Mutational analysis of a minibinder against octopus profilin

The target is octopus profilin, a member of a family of small actin-binding proteins.

Target sequence: MNSLAFAPASHYHQNSSWKKWLEHLLKNFKNLELREAGLVLHSGLTLSRSKGFKITNKELQHIGNCFCDPTIELISLNGITYCIKVFTPTQLVAFNGARYVVISKTQSMFIILLCSSPKKSRALSDWLKIAASKIIDPQP

Starting minibinder, 67 residues: MKPYKLSDAQLKFLIFLIDLLPELVKAMEEDNDDFDDEKIMKIFKKLIEIVDKYEKKNKNSKIFKKN

Co-folded model of the target and the binder:
């Protein structure tokens, strides 16, 4: 798909259930220092996001490639580079100093959490593995 | 393809998962010392057990009953 960069937030479908879940997540994970979050379909369409969550189409495509190519060591989000330290076919965790990103891949979407407080990163990533495994995506 | 939507039951379950984690992490912080990895593993196992109980309860009451 050869396309110019969209404004994915301007084209996401209004989805009150995902918005409610993400708002609850951001509110209740402040003590885990969750800063930004996004629910992004593999196509690039954003189901829901926090105000400061930004991702370009190029950055999203690269993240998708990381799940197919374990030799890739870096990802980028909103122009910030993170080093991948933990990788499975369905989840990666990447760090830039005290900040980290946890990304889980479901059949239809990426769940992307931007956090600080690295000593809590395992608890958050394990939790997200469970949460992502319970998201049953519609089949095409 | 229609946009994916969460049912009320799915949304409640996913909110339950959110509410569960801060309490487990807070308990870990109260005992937080040089053995954080073992405590994280215990919390993860407890999280799995709680989720499994929740799913069994909901399968018996809603998801697999057609009546």
């Amino acid at each position: 798909m050869n396309s110019l960069a969209f404004a994915p937030a301007s084209h996401y479908h209004q989805n009150s259930s995902w918005k409610k879940w993400l708002e609850h997540l951001l509110k209740n994970f402040k003590n885990l220092e969750l800063r930004e979050a996004g629910l992004v379909l593999h196509s690039g369409l954003t189901l829901s996001r926090s105000k400061g969550f930004k991702i370009t189409n190029k950055e999203l495509q690269h993240i998708g490639n990381c799940f197919c190519d374990p030799t890739i060591e870096l990802i980028s989000l909103n122009g910030i580079t993170y080093c991948i330290k933990v990788f499975t076919p369905t989840q990666l965790v990447a760090f830039n100093g005290a900040r980290y990103v946890v990304i889980s891949k479901t059949q239809s979407m990426f769940i992307i959490l931007l956090c600080s407080s690295p000593k809590k990163s395992r608890a958050l990533s394990d939790w997200l593995k469970i949460a992502a495994s319970k998201i049953i995506d519609p089949q095409p | 393809m229609k946009p994916y939507k969460l049912s009320d039951a799915q949304l409640k379950f996913l909110i339950f998962l959110i509410d569960l984690l801060p309490e487990l992490v807070k308990a870990m912080e109260e005992d937080n010392d040089d053995f954080d990895d073992e405590k994280i593993m215990k919390i993860f196992k407890k999280l799995i057990e709680i989720v499994d109980k929740y799913e069994k309860k909901n399968k018996n009451s809603k998801i697999f009953k057609k009546n």

The site is largely helical, formed by target Ser17 to Leu32 and Lys120 to Lys134, with the C-terminal loop alongside. The binder meets it with two helices and an N-terminal loop. All structures are models, and every verdict on binding comes from computation rather than experiment. Each variant is made from, and compared with, the current lead, initially the starting design. Mutations are always in the binder, and the residues they contact belong to the target.

(1) The mutation p.Ile15Trp replaces a first-helix residue that rests against target His24. It is predicted to impair binding, and the lead stands. The tryptophan reaches Lys20 and hydrogen bonds to His24, so the contacts do not explain the decline.

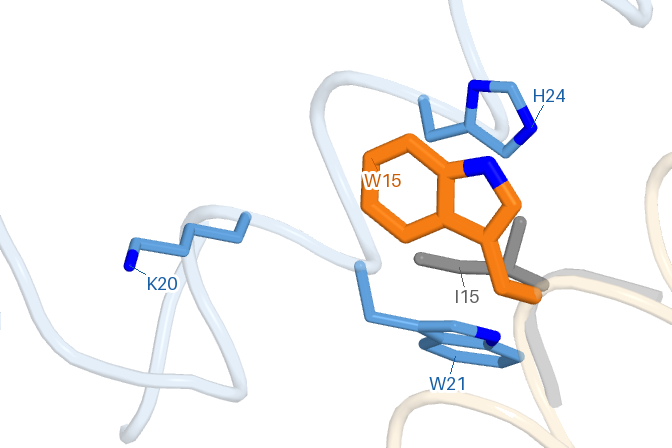
The p.Ile15Trp mutation beside target Lys20, Trp21 and His24, with the old side chain gray, the new one orange and target residues blue. Here and below, any dashes link polar atoms that lie close in one sampled model; only those that persist from model to model count as bonds in the text.

(2) In p.Pro3Leu/p.Leu21Ile, the loop proline has no steady partner, while the first-helix leucine lies against target Phe29, Leu32, Leu124 and Trp127. Computed binding goes down, and neither mutation is kept. Leu3 remains free and Ile21 loses Leu124. Isoleucine, branched near the backbone, may fill this hydrophobic patch less well, although its effect is not isolated.

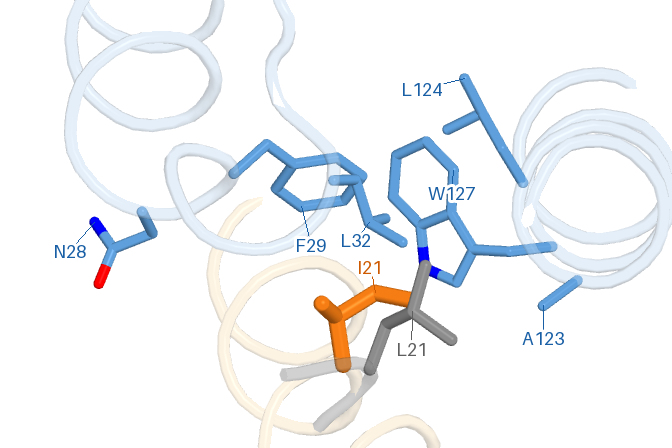
The p.Leu21Ile mutation among target Phe29, Leu32, Leu124 and Trp127.

(3) The variant p.Ile18Trp/p.Leu21Ile alters the same leucine and its helical neighbour Ile18, which nestles among target Trp21, His24, Leu25, Asn28, Phe29 and Trp127. Predicted affinity decreases sharply, and the pair is dropped. No reliable bound arrangement emerges. Tryptophan may be too large for so enclosed a position, though Ile21 could contribute.

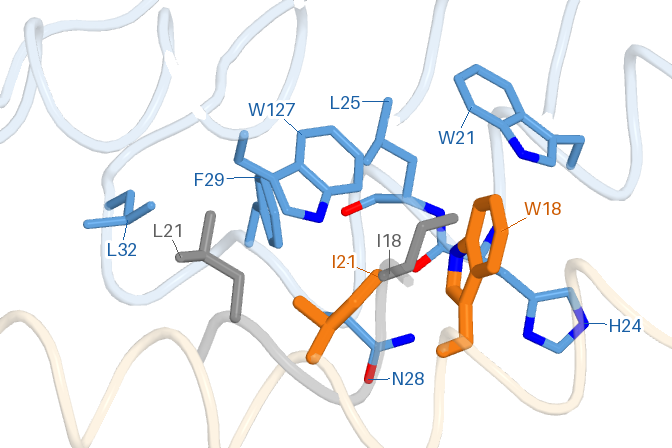
The p.Ile18Trp/p.Leu21Ile mutations with target Trp21, Leu25, Phe29, Leu32 and Trp127.

(4) With p.Ile18Tyr/p.Ile40Trp, the enclosed isoleucine changes together with a second-helix residue lying against target Arg122. The combination is predicted to be very harmful and is discarded. Again the binder cannot be placed with confidence. Crowding by an aromatic ring at position 18 would fit both this result and the last, but Trp40 may also interfere.

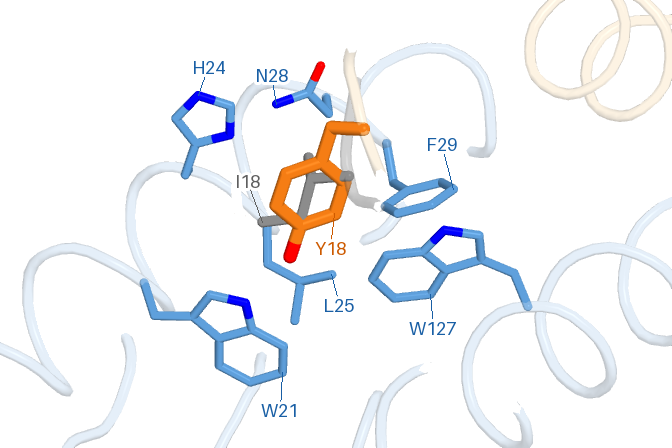
The p.Ile18Tyr mutation among target Trp21, His24, Leu25, Phe29 and Trp127.

(5) Two first-helix residues change in p.Phe13Tyr/p.Pro22Ala: the phenylalanine touches target Lys134 and the proline touches Phe29. The pair is predicted to improve binding and becomes the current lead. Both replacements keep those partners, and a few contacts elsewhere disappear, so the interface offers no clear explanation. Alanine may steady the helix by restoring the backbone hydrogen bond that proline cannot donate, but the tyrosine could equally be responsible.

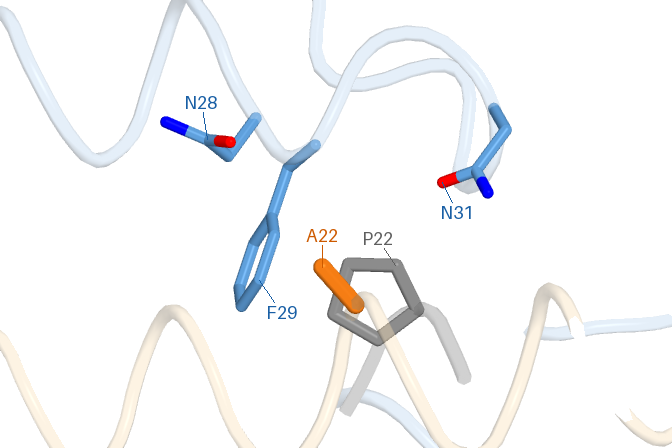
The p.Pro22Ala mutation near target Asn28, Phe29 and Asn31.

(6) The variant p.Leu17Ile/p.Phe35Tyr changes a first-helix leucine that contacts target Trp127 and Ala131, and a phenylalanine between the helices that leans on Lys120. Computed binding goes down steeply, leaving the lead unchanged. There is no trustworthy complex to inspect. Either branching at position 17 or the added hydroxyl at 35 might disturb close packing.

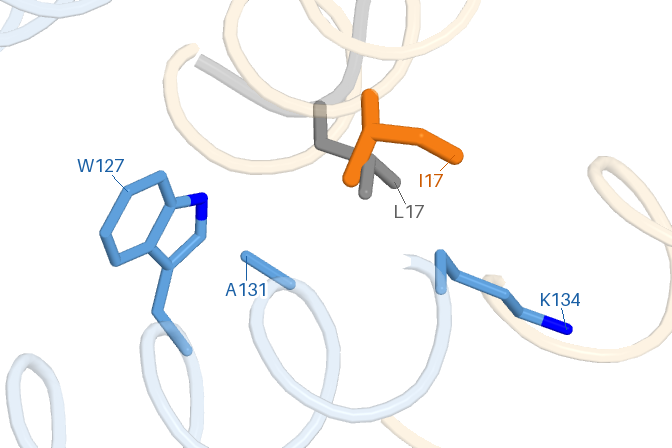
The p.Leu17Ile mutation with target Trp127, Ala131 and Lys134.

(7) In p.Ile15Met/p.Ala22Ser, the original residues touch target His24 and Phe29, respectively. Predicted affinity is essentially unchanged, and the pair is not adopted. Methionine extends to Lys20 and Trp21, while serine exchanges Phe29 for a hydrogen bond to the Asn28 backbone. Position 15 may accommodate a flexible chain more readily than a rigid indole.

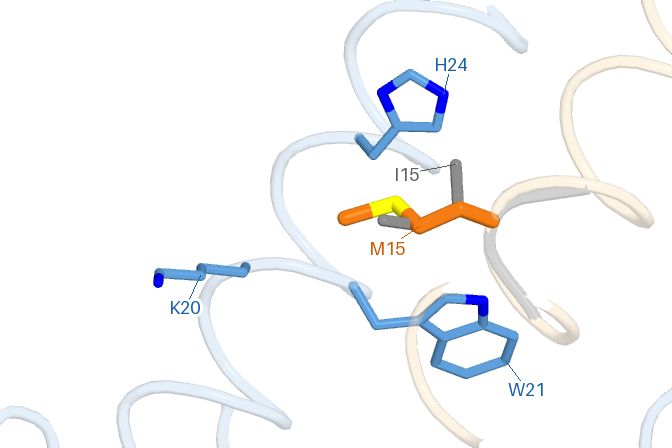
The p.Ile15Met mutation beside target Lys20, Trp21 and His24.

(8) The mutation p.Ile63Met affects a C-terminal loop residue that only grazes target Ile136. It is predicted to be harmless but brings no gain, so the lead stays. Methionine is just as marginally engaged, suggesting that this position contributes little.

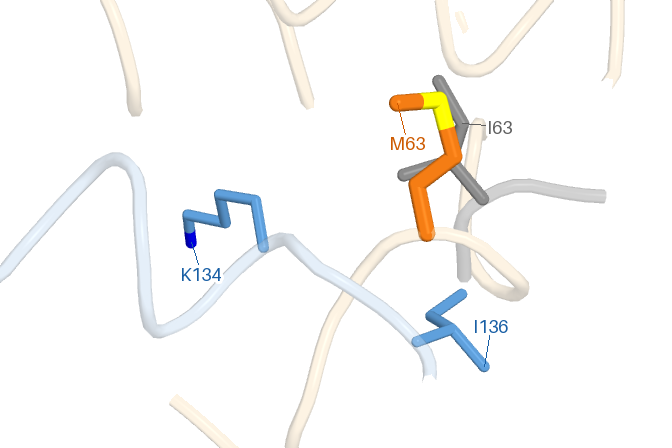
The p.Ile63Met mutation near target Lys134 and Ile136.

(9) In the N-terminal loop, p.Lys5Glu reverses the charge of a residue that brushes target Asn15, Ser17 and Trp18. Predicted affinity increases, and this variant becomes the current lead. Glutamate lies against Asn15 and hydrogen bonds to the backbones and side chains of Ser16 and Ser17. These serines begin a target helix, where exposed amide groups and a partial positive charge probably suit a carboxylate better than a lysine.

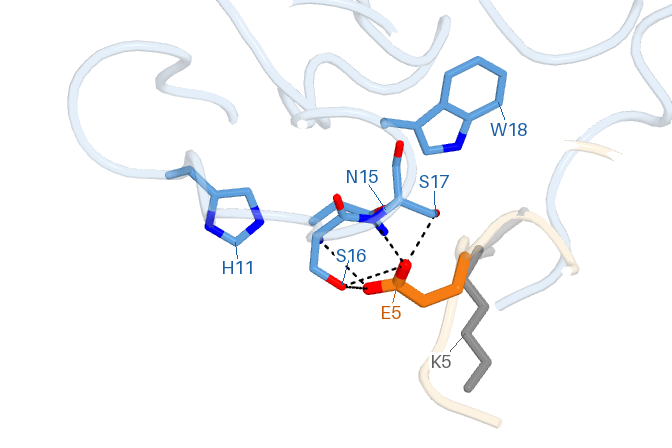
The p.Lys5Glu mutation with target Asn15, Ser16, Ser17 and Trp18.

(10) The variant p.Tyr4Lys/p.Phe35Tyr alters two loop residues. In the current lead, Tyr4 sits against target Leu41, Leu47 and Pro138 to Pro140, while Phe35 touches Lys120 and Ala123. The change is predicted to impair binding severely and is rejected. Lys4 retains only a backbone hydrogen bond to Trp18, and Tyr35 trades Ala123 for Lys119. Losing the ring at position 4 is a plausible cause, but Tyr35 also accompanied the large decline in variant 6.

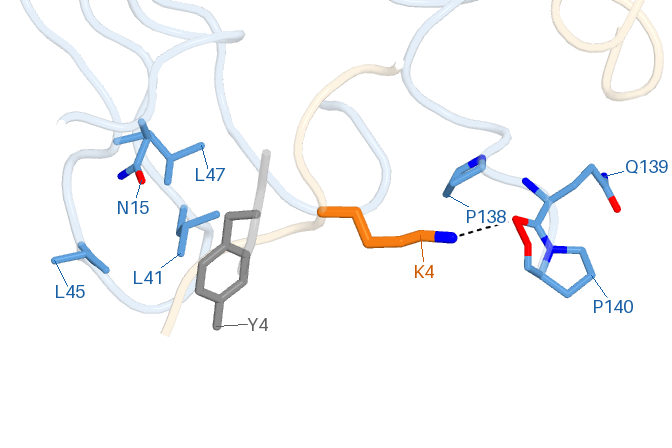
The p.Tyr4Lys mutation with target Leu41, Leu47, Pro138, Gln139 and Pro140.

(11) Both mutations in p.Gln10Tyr/p.Leu21Ile fall in the first helix, where the glutamine touches target Ile136 and the leucine now meets Phe29, Leu32 and Trp127. Computed binding goes down markedly, and neither is retained. Tyr10 gains backbone hydrogen bonds to Lys134, Ile135 and Ile136, but Ile21 loses Leu32 and binder Leu17 no longer lies against Trp127. Every variant containing Ile21 has fared worse, which implicates it without excluding its partners.

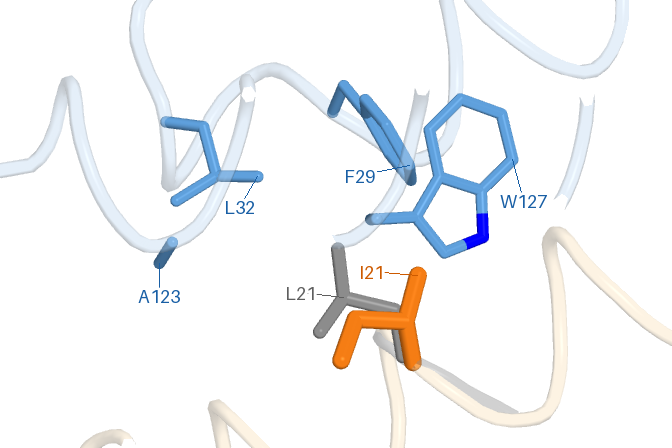
The p.Leu21Ile mutation with target Phe29, Leu32, Ala123 and Trp127.

(12) The variant p.Leu21Phe/p.Ile40Ser changes that leucine, with the same partners, and the isoleucine against target Arg122. It is predicted to be helpful and becomes the current lead. Phe21 keeps Phe29, Leu32 and Trp127 and adds Ala123 and Leu124, while Ser40 touches Arg122 and Ala123. The ring probably fills the hydrophobic patch more completely, although the smaller serine may help the helices settle.

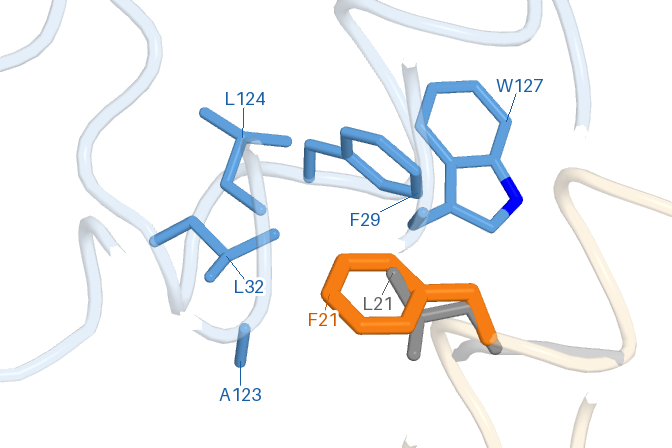
The p.Leu21Phe mutation among target Phe29, Leu32, Ala123, Leu124 and Trp127.

(13) In p.Ile18Val/p.Asp37Glu, the enclosed isoleucine is shortened and a second-helix aspartate that scarcely reaches target Arg122 is lengthened. Computed binding holds level, and the lead is kept. Valine gives up only Asn28, and glutamate forms a salt bridge with Arg122. Both effects may be small, or they may cancel.

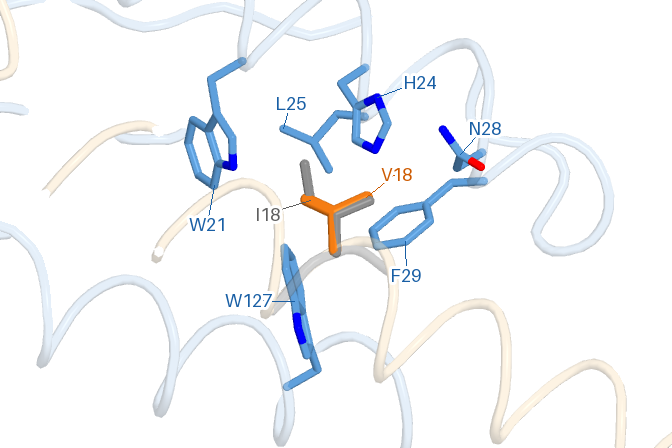
The p.Ile18Val mutation among target Trp21, His24, Leu25, Asn28, Phe29 and Trp127.

(14) The variant p.Asp34Leu/p.Phe44Tyr replaces a loop aspartate in faint contact with target Lys119 and a second-helix phenylalanine resting on Asp126 and Ile130. The pair is predicted to be harmless, with no advantage to carry forward. Leu34 finds no steady partner, while Tyr44 keeps both contacts, presumably because the ring is preserved.

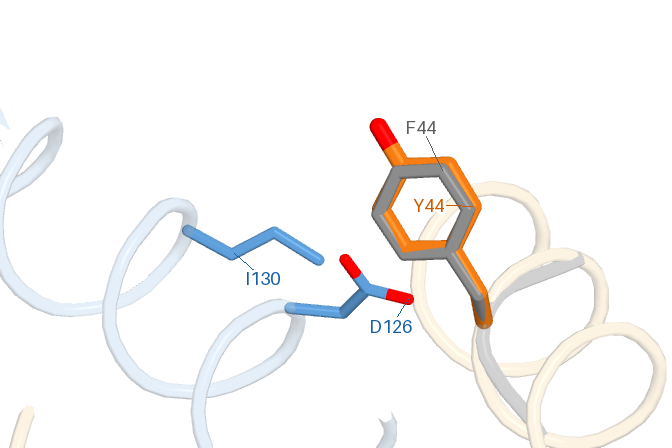
The p.Phe44Tyr mutation beside target Asp126 and Ile130.

(15) In p.Lys2Phe/p.Leu47Asp, the N-terminal lysine has no stable contact, whereas the second-helix leucine meets target Trp127 and Ile130. Predicted affinity decreases, and the lead stands. Phe2 remains unengaged and Asp47 loses Trp127. A charge against this nonpolar surface is the likelier cause, though binder Pro3 and Tyr4 also lose contacts with the target's C-terminus.

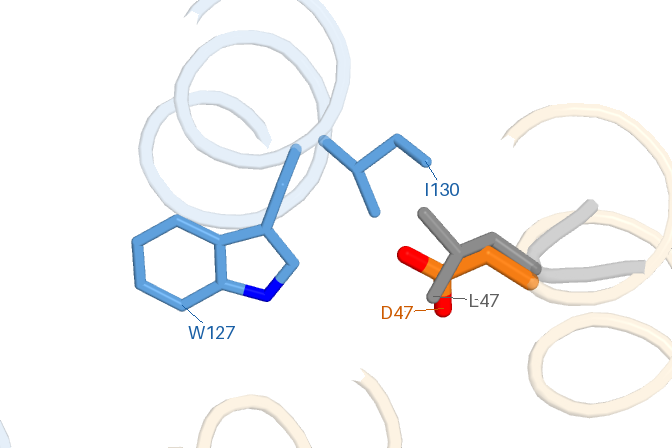
The p.Leu47Asp mutation beside target Trp127 and Ile130.

(16) Made alone, p.Ile18Val trims the side chain held among target Trp21, His24, Leu25, Asn28, Phe29 and Trp127. Computed binding stays about the same, and isoleucine is retained. Again only Asn28 is lost, so the pocket appears to tolerate a slightly smaller aliphatic residue. This also suggests that the Glu37 salt bridge in variant 13 adds little.

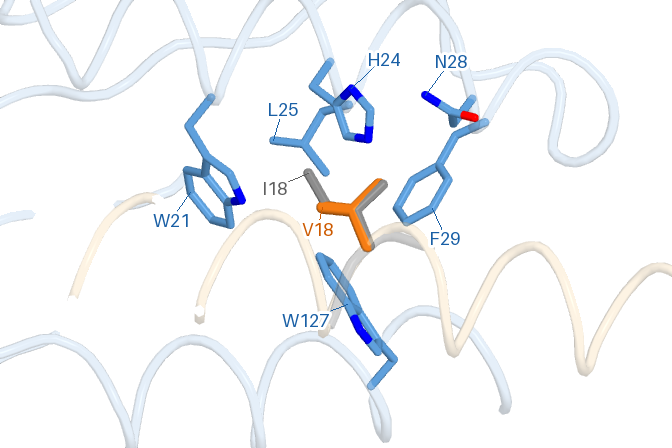
The p.Ile18Val mutation on its own, with target Trp21, His24, Leu25, Asn28, Phe29 and Trp127.

The best design overall is variant 12, carrying p.Lys5Glu/p.Phe13Tyr/p.Leu21Phe/p.Pro22Ala/p.Ile40Ser. It is predicted to bind far better than the starting design, and its interface is modelled with confidence.

Final sequence: MKPYELSDAQLKYLIFLIDLFAELVKAMEEDNDDFDDEKSMKIFKKLIEIVDKYEKKNKNSKIFKKN

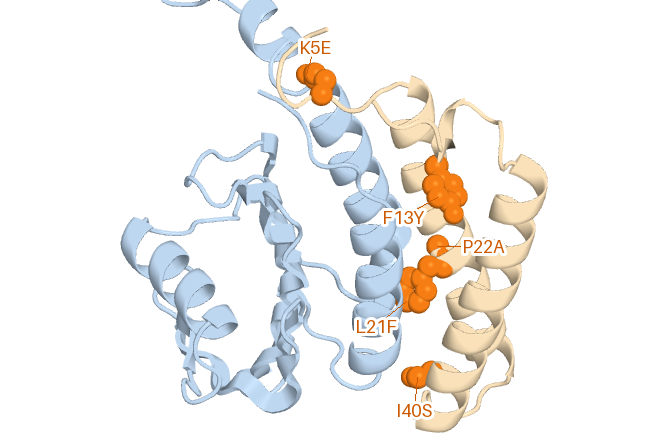
The final complex, with the target pale blue, the binder pale orange and side chains that differ from the start shown as orange spheres.

The predictions favor a hydrophobic first-helix face laid across target Trp21, Phe29 and Trp127. Binder position 18 suits isoleucine or valine, and position 21 does best with phenylalanine, tested alongside Ser40. Leu11, Leu14 and Leu17 continue this face, while an aromatic residue at 44 and leucine at 47 cover target Ile130. In the binder's N-terminal loop, the models favor tyrosine at 4, against the target's C-terminus, and glutamate at 5, capping the helix at target Ser16 and Ser17; the latter is the only gain traced to a single mutation. Tyr13 and Ala22 are favored as a pair.

The predictions argue against tryptophan at binder position 15 and, less certainly because these were tested in pairs, against large aromatics at 18, isoleucine at 17 or 21, tyrosine at 35, lysine at 4 and aspartate at 47. Extra polar contacts do not reliably raise predicted affinity, and appear most useful when the hydrophobic packing stays intact.